# Designing a minibinder against a PqqD family protein

The target was a PqqD family protein from Hyphomicrobiales.

Target sequence: MSENEVNLSCCLELASKVTLKAMGESEGGVLLKLDSGEMYTVNDTTVAFLETLDGKTTLSDAVGRLHGIFDVDREILESDLTSIAGELLDQKLIRIA

Starting binder: QSFFEIEKVRKFNEKLINFFEKLIRKKIKDPKEAERYIKLLKEARGGDSSTVKELSKILIGLL

Backbone model:
């Protein structure tokens, strides 16, 4: 977990100078840090999560949207989403709005 | 097994090469320039992390 505690009421967005590019349906995506050139691959579920991030959608809202799309237990989804959000914050790929 | 996955790119795999080759051909109108970037991209296939990082910066300029 990062220095900042992630909770379901947080609104998140891509960090400054970070861009997301989907590689196609069911092909996942790439995250690029424009300042360093560091690149990360992400799976389809992570692309879908990242596409909900607009600084106004709470993590809780994102859980609801993703639960409507993917066949996954809601409690597992909440736990995994909170965990990946923490990792993305640690890597400075997303930020708290 | 996490439902969400993220992994730092340390070398370009075939999927990434194909994706970026299509992007280069779409974004770069000059075929000579496009082929130069595609050559660099394919040289990064088995490259180390510094080659990946340098090429990533070039590709970012296309996005």
């Amino acid at each position: 977990m990062s220095e900042n505690e992630v909770n379901l009421s947080c609104c998140l967005e891509l960090a400054s100078k970070v861009t997301l590019k989907a590689m196609g349906e069911s092909e996942g995506g790439v995250l690029l840090k424009l300042d360093s050139g560091e690149m990360y691959t992400v799976n389809d579920t992570t692309v879908a999560f990242l596409e909900t991030l607009d600084g106004k959608t709470t993590l809780s809202d994102a859980v609801g949207r993703l639960h409507g799309i993917f066949d996954v237990d809601r409690e597992i989804l909440e736990s995994d989403l909170t965990s990946i959000a923490g990792e993305l914050l640690d890597q400075k790929l997303i930020r708290i709005a | 097994q996490s439902f969400f996955e993220i992994e730092k790119v340390r070398k370009f795999n075939e999927k990434l090469i194909n994706f970026f080759e299509k992007l280069i051909r779409k974004k770069i109108k000059d075929p000579k320039e496009a082929e130069r970037y595609i050559k660099l991209l394919k040289e990064a296939r088995g490259g180390d992390s510094s080659t990946v990082k340098e090429l990533s910066k070039i590709l970012i300029g296309l996005l």

All structures here were predicted, and every verdict on binding was computed from those models rather than measured.

## The target's sheet and helical pocket

The first design carried K8V/K15R/K57S/L63Y. Binder Lys8 and Lys15 had formed salt bridges with target Glu38 and Glu27, while binder Lys57 met target Ser36 and binder Leu63 lay against target Lys21 and Leu32. Predicted affinity was lower, so the starting binder remained the incumbent. The new tyrosine added target Thr19, but both salt bridges and the Ser36 contact disappeared. Those losses together may have outweighed the gain.

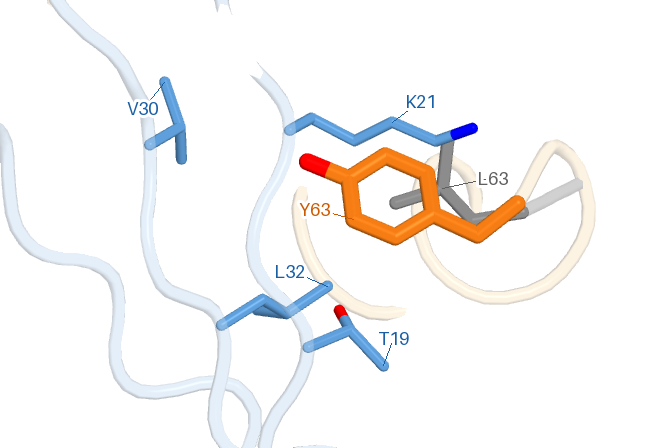
L63Y beside target Thr19, Lys21 and Leu32, with the old side chain gray, the new one orange and target residues blue. The close-ups each come from a single predicted structure, whose polar contacts are dashed; the text follows the consensus of the predictions, so the two can differ.

Next came F4S/E7Y/K15Y/S56Y. Binder Phe4 had filled a pocket lined by target Thr45, Thr46, Leu66, Leu77, Asp80, Leu81 and Ile84; the other swapped residues hydrogen-bonded to target Thr41, Glu27 and Gly37. This set was expected to hurt. Binder Ser4 bonded to target Asp80 but reached none of the leucines, and neighboring binder Phe3 lost much of its packing. A small polar residue probably left this greasy pocket underfilled.

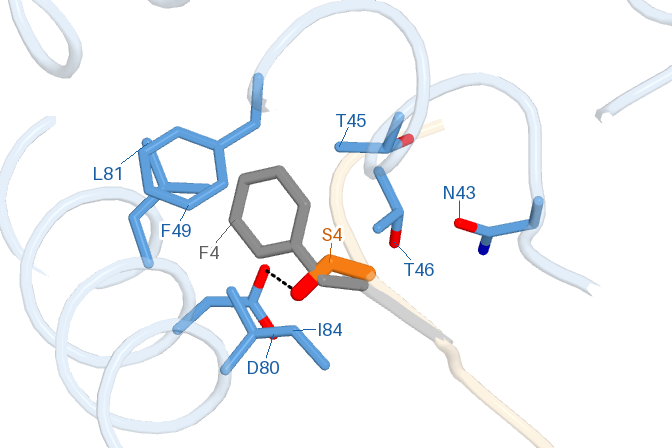
F4S among target Thr45, Thr46, Asp80, Leu81 and Ile84.

S2P/F4L/K8P/I60A changed the same pocket residue, along with binder Ser2 near target Asp80, binder Lys8 on target Glu38 and Tyr40, and binder Ile60 on target Leu32 and Leu34. Predicted affinity rose, and this became the incumbent. Binder Leu4 kept most of the pocket, though not target Leu66 or Leu77. Binder Pro8 retained target Tyr40 without the salt bridge, and the alanine still met both leucines. The prolines may have stiffened the extended binding segment, although no swap was tested alone.

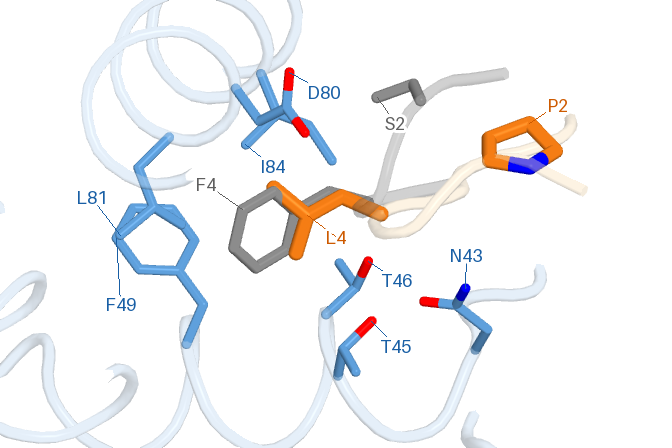
F4L and S2P with target Asn43, Thr45, Thr46, Leu81 and Ile84.

In L4N/I6T/F12I/K57E, the residues replaced were the pocket leucine, binder Ile6 on target Tyr40, Val42 and Ile84, binder Phe12 on target Met39, and binder Lys57 on target Ser36. The combination was expected to hurt badly. The binder could not be placed reliably, so there were no new contacts to read. Making two hydrophobic anchors polar was a plausible cause.

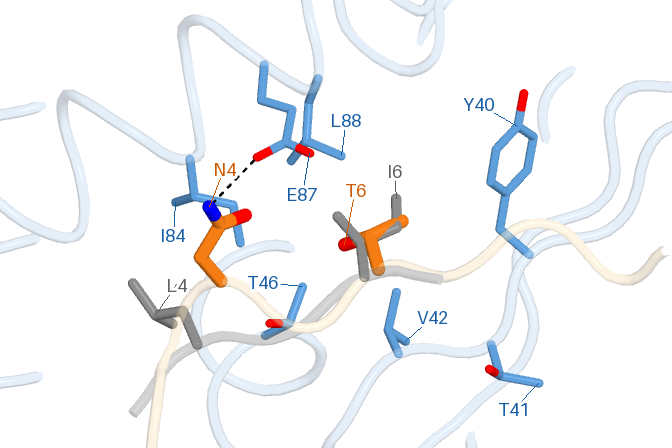
I6T and L4N with target Tyr40, Val42, Thr46 and Ile84.

## The paired strand and its flanking loops

E7L/P8E/F20W/L59Y altered the binder's strand and helices. Binder Glu7 had paired backbones with target Thr41, binder Pro8 and Phe20 rested on target Tyr40 and Met39, and binder Leu59 grazed target Leu32 and Met39. Predicted affinity fell sharply. Both new aromatics found hydrogen bonds to the target backbone, but the binder shifted and its Val9 lost backbone pairing with target Met39. The new contacts seemed to come at the expense of strand alignment.

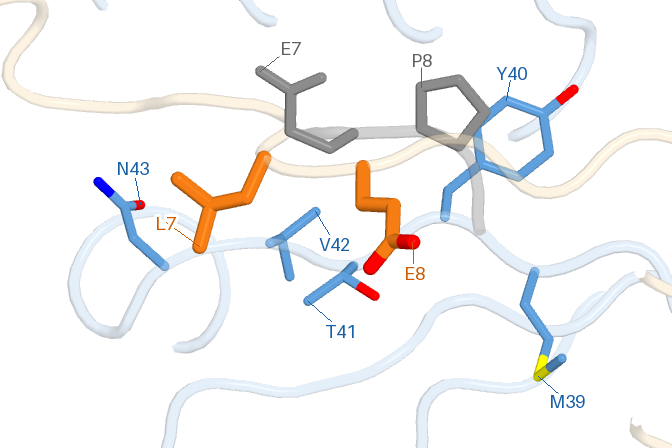
E7L and P8E along target Met39 to Asn43.

The following design was E5Q/P8G/F19Q/K57Y. Binder Glu5 had used its backbone to bond target Asn43 and Thr46, while the other three residues touched target Tyr40, Met23 and Ser36, respectively. The result was much lower predicted affinity. Binder Gln5 preserved the bonds, but the glycine hardly reached Tyr40, and binder Lys15 and Leu16 left target Met23. New polar contacts elsewhere apparently could not make up for a floppier strand and rearranged helix packing.

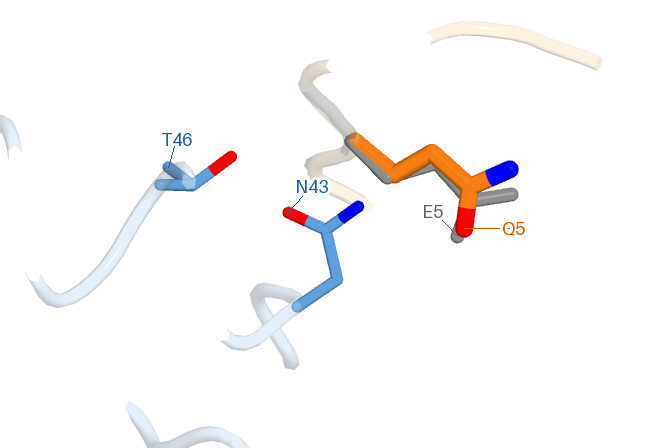
E5Q beside target Asn43 and Thr46.

E7Q was a single swap at the binder residue paired with target Thr41. Predicted affinity was essentially unchanged, and the swap was not kept. Glutamine made the same backbone bond, suggesting that the charge mattered little.

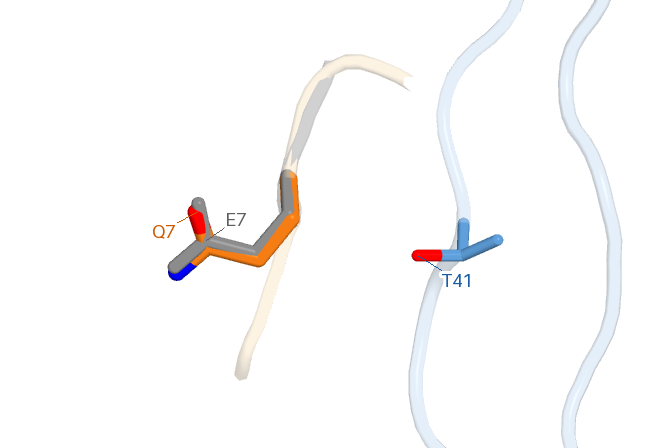
E7Q opposite target Thr41.

P2A/F3R/V9F/F12Y involved the loops on either side of the strand. Binder Pro2 had brushed target Asn43, and binder Phe3 nestled against target Thr45, Phe70, Val72 and Leu77. Binder Val9 and Phe12 both covered target Met39. These swaps were expected to hurt greatly, and no trustworthy bound arrangement emerged. Arginine would be a poor match for the phenylalanine's nonpolar surroundings, though extra bulk near Met39 could also have contributed.

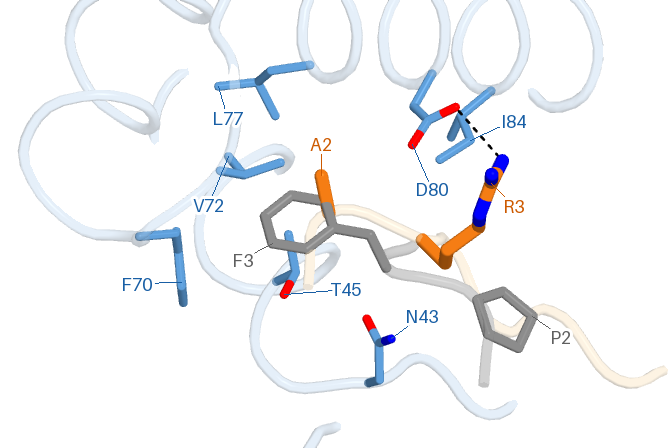
F3R and P2A with target Asn43, Thr45, Phe70, Val72 and Leu77.

L4F/P8K/V9K/F12K restored two starting residues, at the pocket and beside target Tyr40, and put lysines where binder Val9 and Phe12 had covered target Met39. Predicted affinity was far below the incumbent's. The restored residues recovered their original contacts. Binder Lys9 kept its backbone bond but moved its packing to target Thr41, and binder Lys12 had no lasting partner. Stripping hydrophobic cover from the methionine was a likely cost.

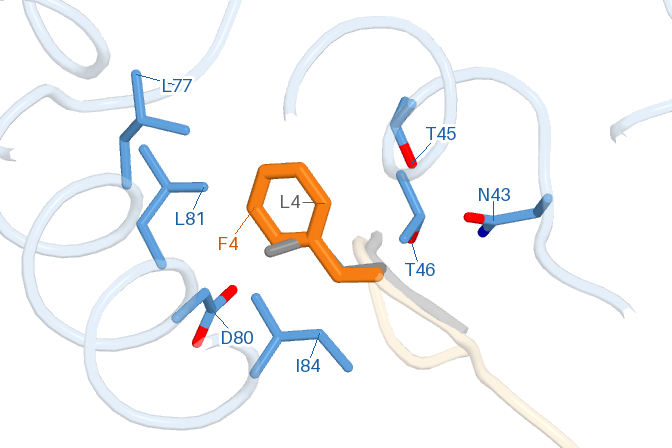
L4F among target Thr45, Thr46, Leu77, Leu81 and Ile84.

## The binder's helices and the contacts around them

E5A/K26E/I28V/S56K followed. Binder Glu5 had bonded through its backbone to target Asn43 and Thr46, and binder Ser56 to the backbone of target Gly37. Binder Lys26 and Ile28 made no consistent target contact. The set was expected to help, and all four swaps were carried forward. The alanine preserved the backbone bonds, while binder Lys56 gave up the hydrogen bond and, along with binder Leu59, touched target Met39. Lysine's long aliphatic stem may have improved packing there, but the credit could not be separated.

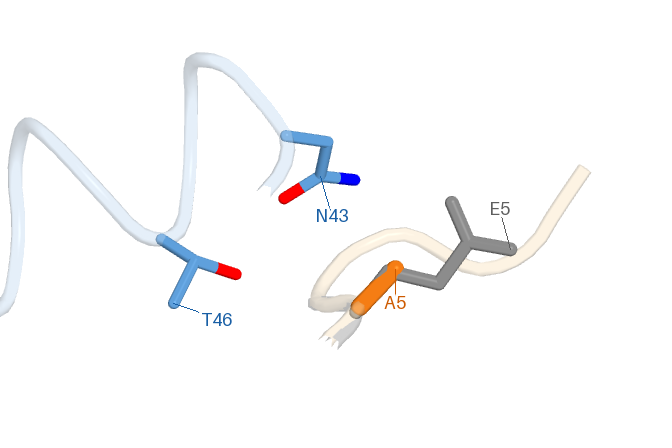
E5A next to target Asn43 and Thr46.

L4K/V9A/F20L/L63I replaced the pocket leucine, binder Val9 on target Met39 and Tyr40, binder Phe20 on target Val30 and Met39, and binder Leu63 on target Lys21, Leu32 and Leu34. Predicted affinity dropped steeply, with no dependable model of the complex. Burying a charge in the pocket while trimming side chains over the sheet was probably too disruptive.

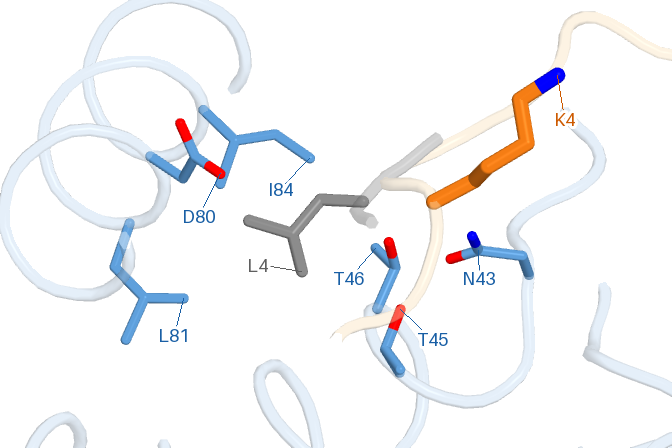
L4K laid onto the earlier design's pose, near target Thr46, Asp80, Leu81 and Ile84.

G61K added a side chain in the binder's third helix, where glycine had no regular target partner. It was expected to make little difference, and the incumbent stood. The lysine also stayed off the target. Binder Lys15 gained a bond to the backbone of target Glu27, without evident benefit.

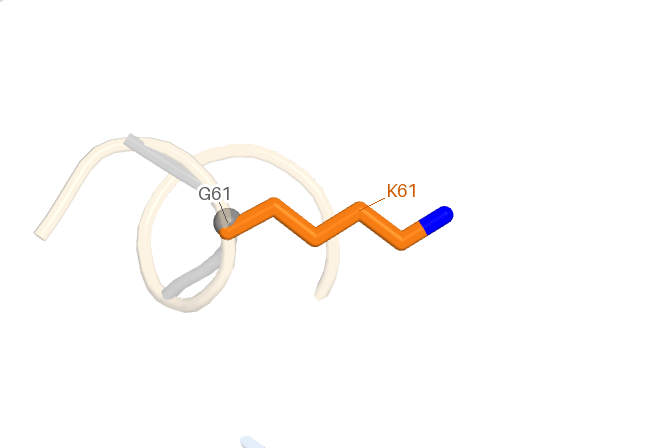
G61K, with no target residue close enough to draw.

L55I changed another residue of that helix with no sustained target contact. Predicted affinity was higher, making this the incumbent. The isoleucine did not engage the target either, and binder Leu59 eased away from target Met39. The contacts did not explain the gain; a change in the binder's internal packing was one possibility.

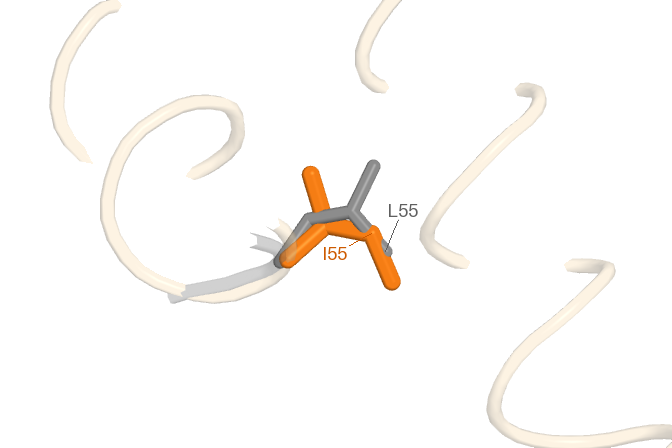
L55I, with no target residue within drawing range.

Then came L4M/K15N/F19Y/L59I. Besides the pocket leucine, it replaced binder Lys15, which touched target Met23 and salt-bridged target Glu27, binder Phe19 on target Lys21 and Met23, and the loosely engaged binder Leu59. Predicted affinity stayed about level, and nothing was adopted. The methionine kept the pocket contacts and added target Phe49, the asparagine hydrogen-bonded Glu27, the tyrosine kept its partners, and the isoleucine met target Met39. Each seemed a workable substitute, although opposing effects could have cancelled.

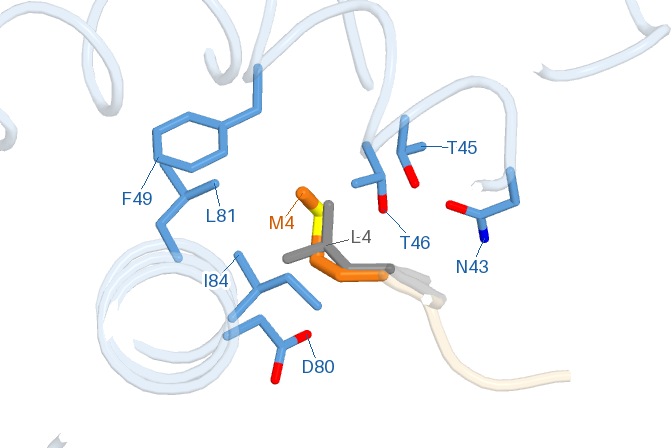
L4M among target Thr46, Phe49, Leu81 and Ile84.

## The sheet face around target Met23 and Met39

L4F/A5V/F12E/L16R changed the pocket residue and its neighbor on target Asn43, plus binder Phe12 on target Met39 and binder Leu16 on target Met23 and Thr41. This design had much lower predicted affinity. The new phenylalanine reached further across the pocket and the valine kept the backbone bonds, but the glutamate lost touch with the target. The arginine turned toward target Gly37 and Met39, and binder Lys15 lost its salt bridge. Charges probably suited this largely nonpolar face poorly.

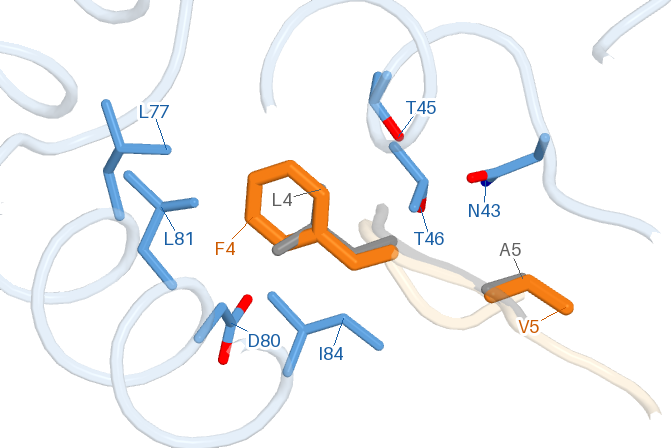
L4F and A5V with target Asn43, Thr46, Leu77 and Ile84.

Before E7D/P8V/L16I/A60E, binder Glu7 and Pro8 lay along target Thr41 and Tyr40, binder Leu16 spanned target Met23 and Thr41, and binder Ala60 faced target Leu32 and Leu34. The swaps were expected to hurt considerably. Strand pairing survived, but the isoleucine lost Met23, binder Phe20 left target Val30, and binder Leu63 left target Leu34. A carboxylate against two leucines may have been costly, as may the loss of proline's rigidity.

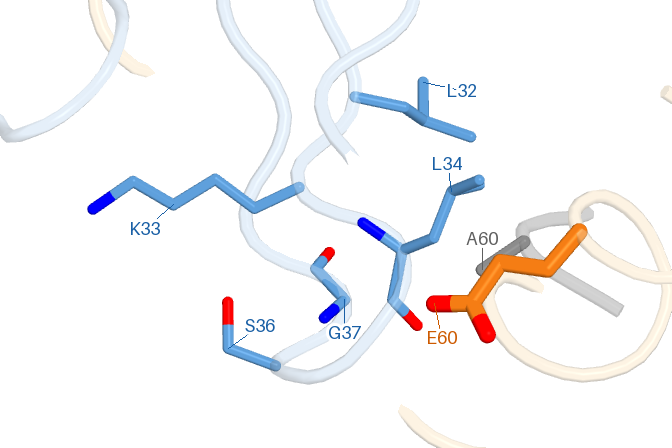
A60E beside target Leu32, Leu34 and Gly37.

F12V/F20L/L59I/L63F kept every position hydrophobic. Binder Phe12 and Phe20 had shared target Met39, the latter also touching target Val30, while binder Leu59 and Leu63 sat by target Leu32. Predicted affinity was far lower. The valine lost contact, the new leucine only skimmed the surface, and binder Phe63 held just target Leu34, although the isoleucine gained packing. Hydrophobicity alone seemed insufficient without the reach of the original rings.

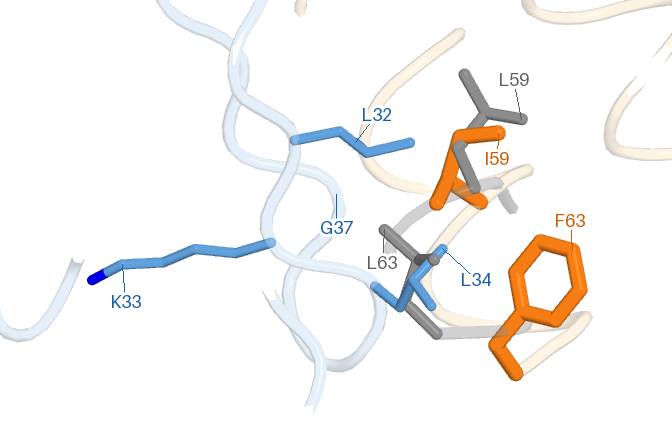
L63F and L59I near target Leu32, Leu34 and Gly37, with the old binder laid onto the new pose.

V9D/K15R/K56R/K57R replaced binder Val9, on target Met39 and Tyr40, and three binder lysines that lay by target Glu27, Met39 and Ser36, respectively. A large loss in predicted affinity followed. The aspartate kept the backbone pairing but traded Tyr40 for target Thr41, and binder Arg15 had a bond to the backbone of Glu27 in place of the salt bridge. Placing an acid against the methionine was a likely penalty, though it was not isolated.

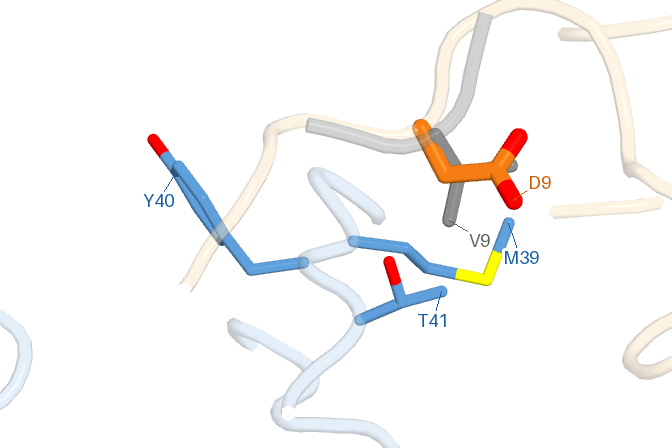
V9D against target Met39, Tyr40 and Thr41.

E7Q was tried again on the current incumbent, whose Glu7 still paired with target Thr41. It was expected neither to help nor to hurt, so glutamate stayed. The backbone bonds were unchanged, again suggesting that this position worked through its main chain.

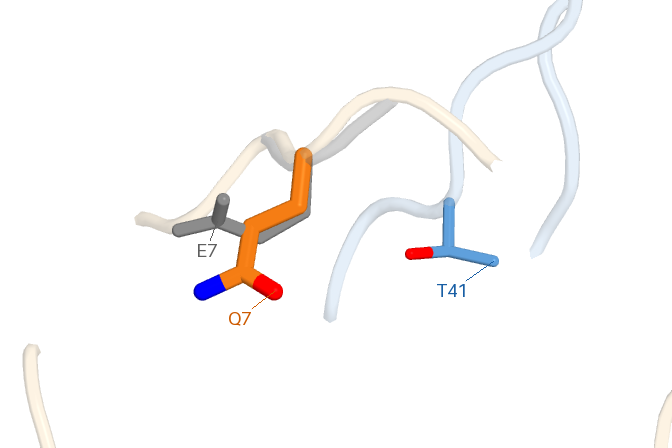
E7Q alongside target Thr41.

## The interface as a whole

The best design combined S2P/F4L/K8P/I60A, E5A/K26E/I28V/S56K and L55I, and its predicted affinity was far higher than the starting binder's.

Final binder: QPFLAIEPVRKFNEKLINFFEKLIREKVKDPKEAERYIKLLKEARGGDSSTVKEIKKILAGLL

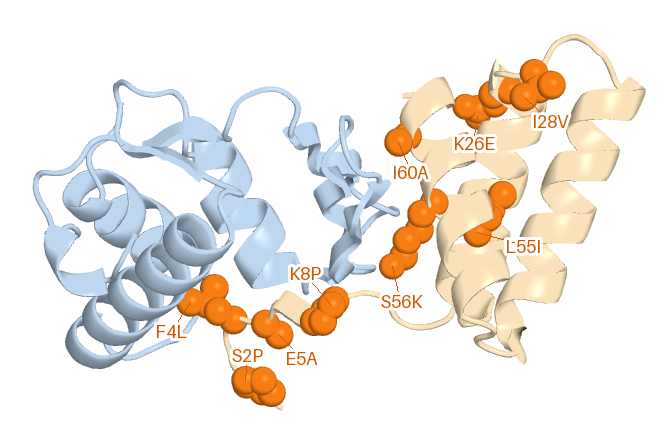
The final complex, with the target pale blue, the binder pale orange and side chains that differ from the start as orange spheres.

The predictions favored an extended binder segment whose backbone at positions 5, 7 and 9 paired with target Asn43, Thr41 and Met39. Alanine sufficed at binder position 5, glutamate or glutamine served at 7, and proline fitted at 8. Hydrophobic anchors accompanied this pairing: binder Phe3 against target Phe70, Val72 and Leu77, leucine or perhaps methionine at binder position 4 in the helical pocket, and binder Ile6 against target Tyr40 and Val42.

Over target Met23, Val30 and Met39, the models preferred a nonpolar cover of binder Val9, Phe12, Leu16, Phe19 and Phe20. At its edges, binder position 15 offered a polar partner to target Glu27, binder Lys56 lay against target Met39, and binder Ala60 and Leu63 met target Leu32 and Leu34.

The changes to avoid were polar or charged side chains at the anchors or within that cover, smaller residues at binder positions 12 and 20, and anything that disturbed the strand pairing. Most of these came in combined swaps, so the predictions supported the overall pattern more firmly than any single choice.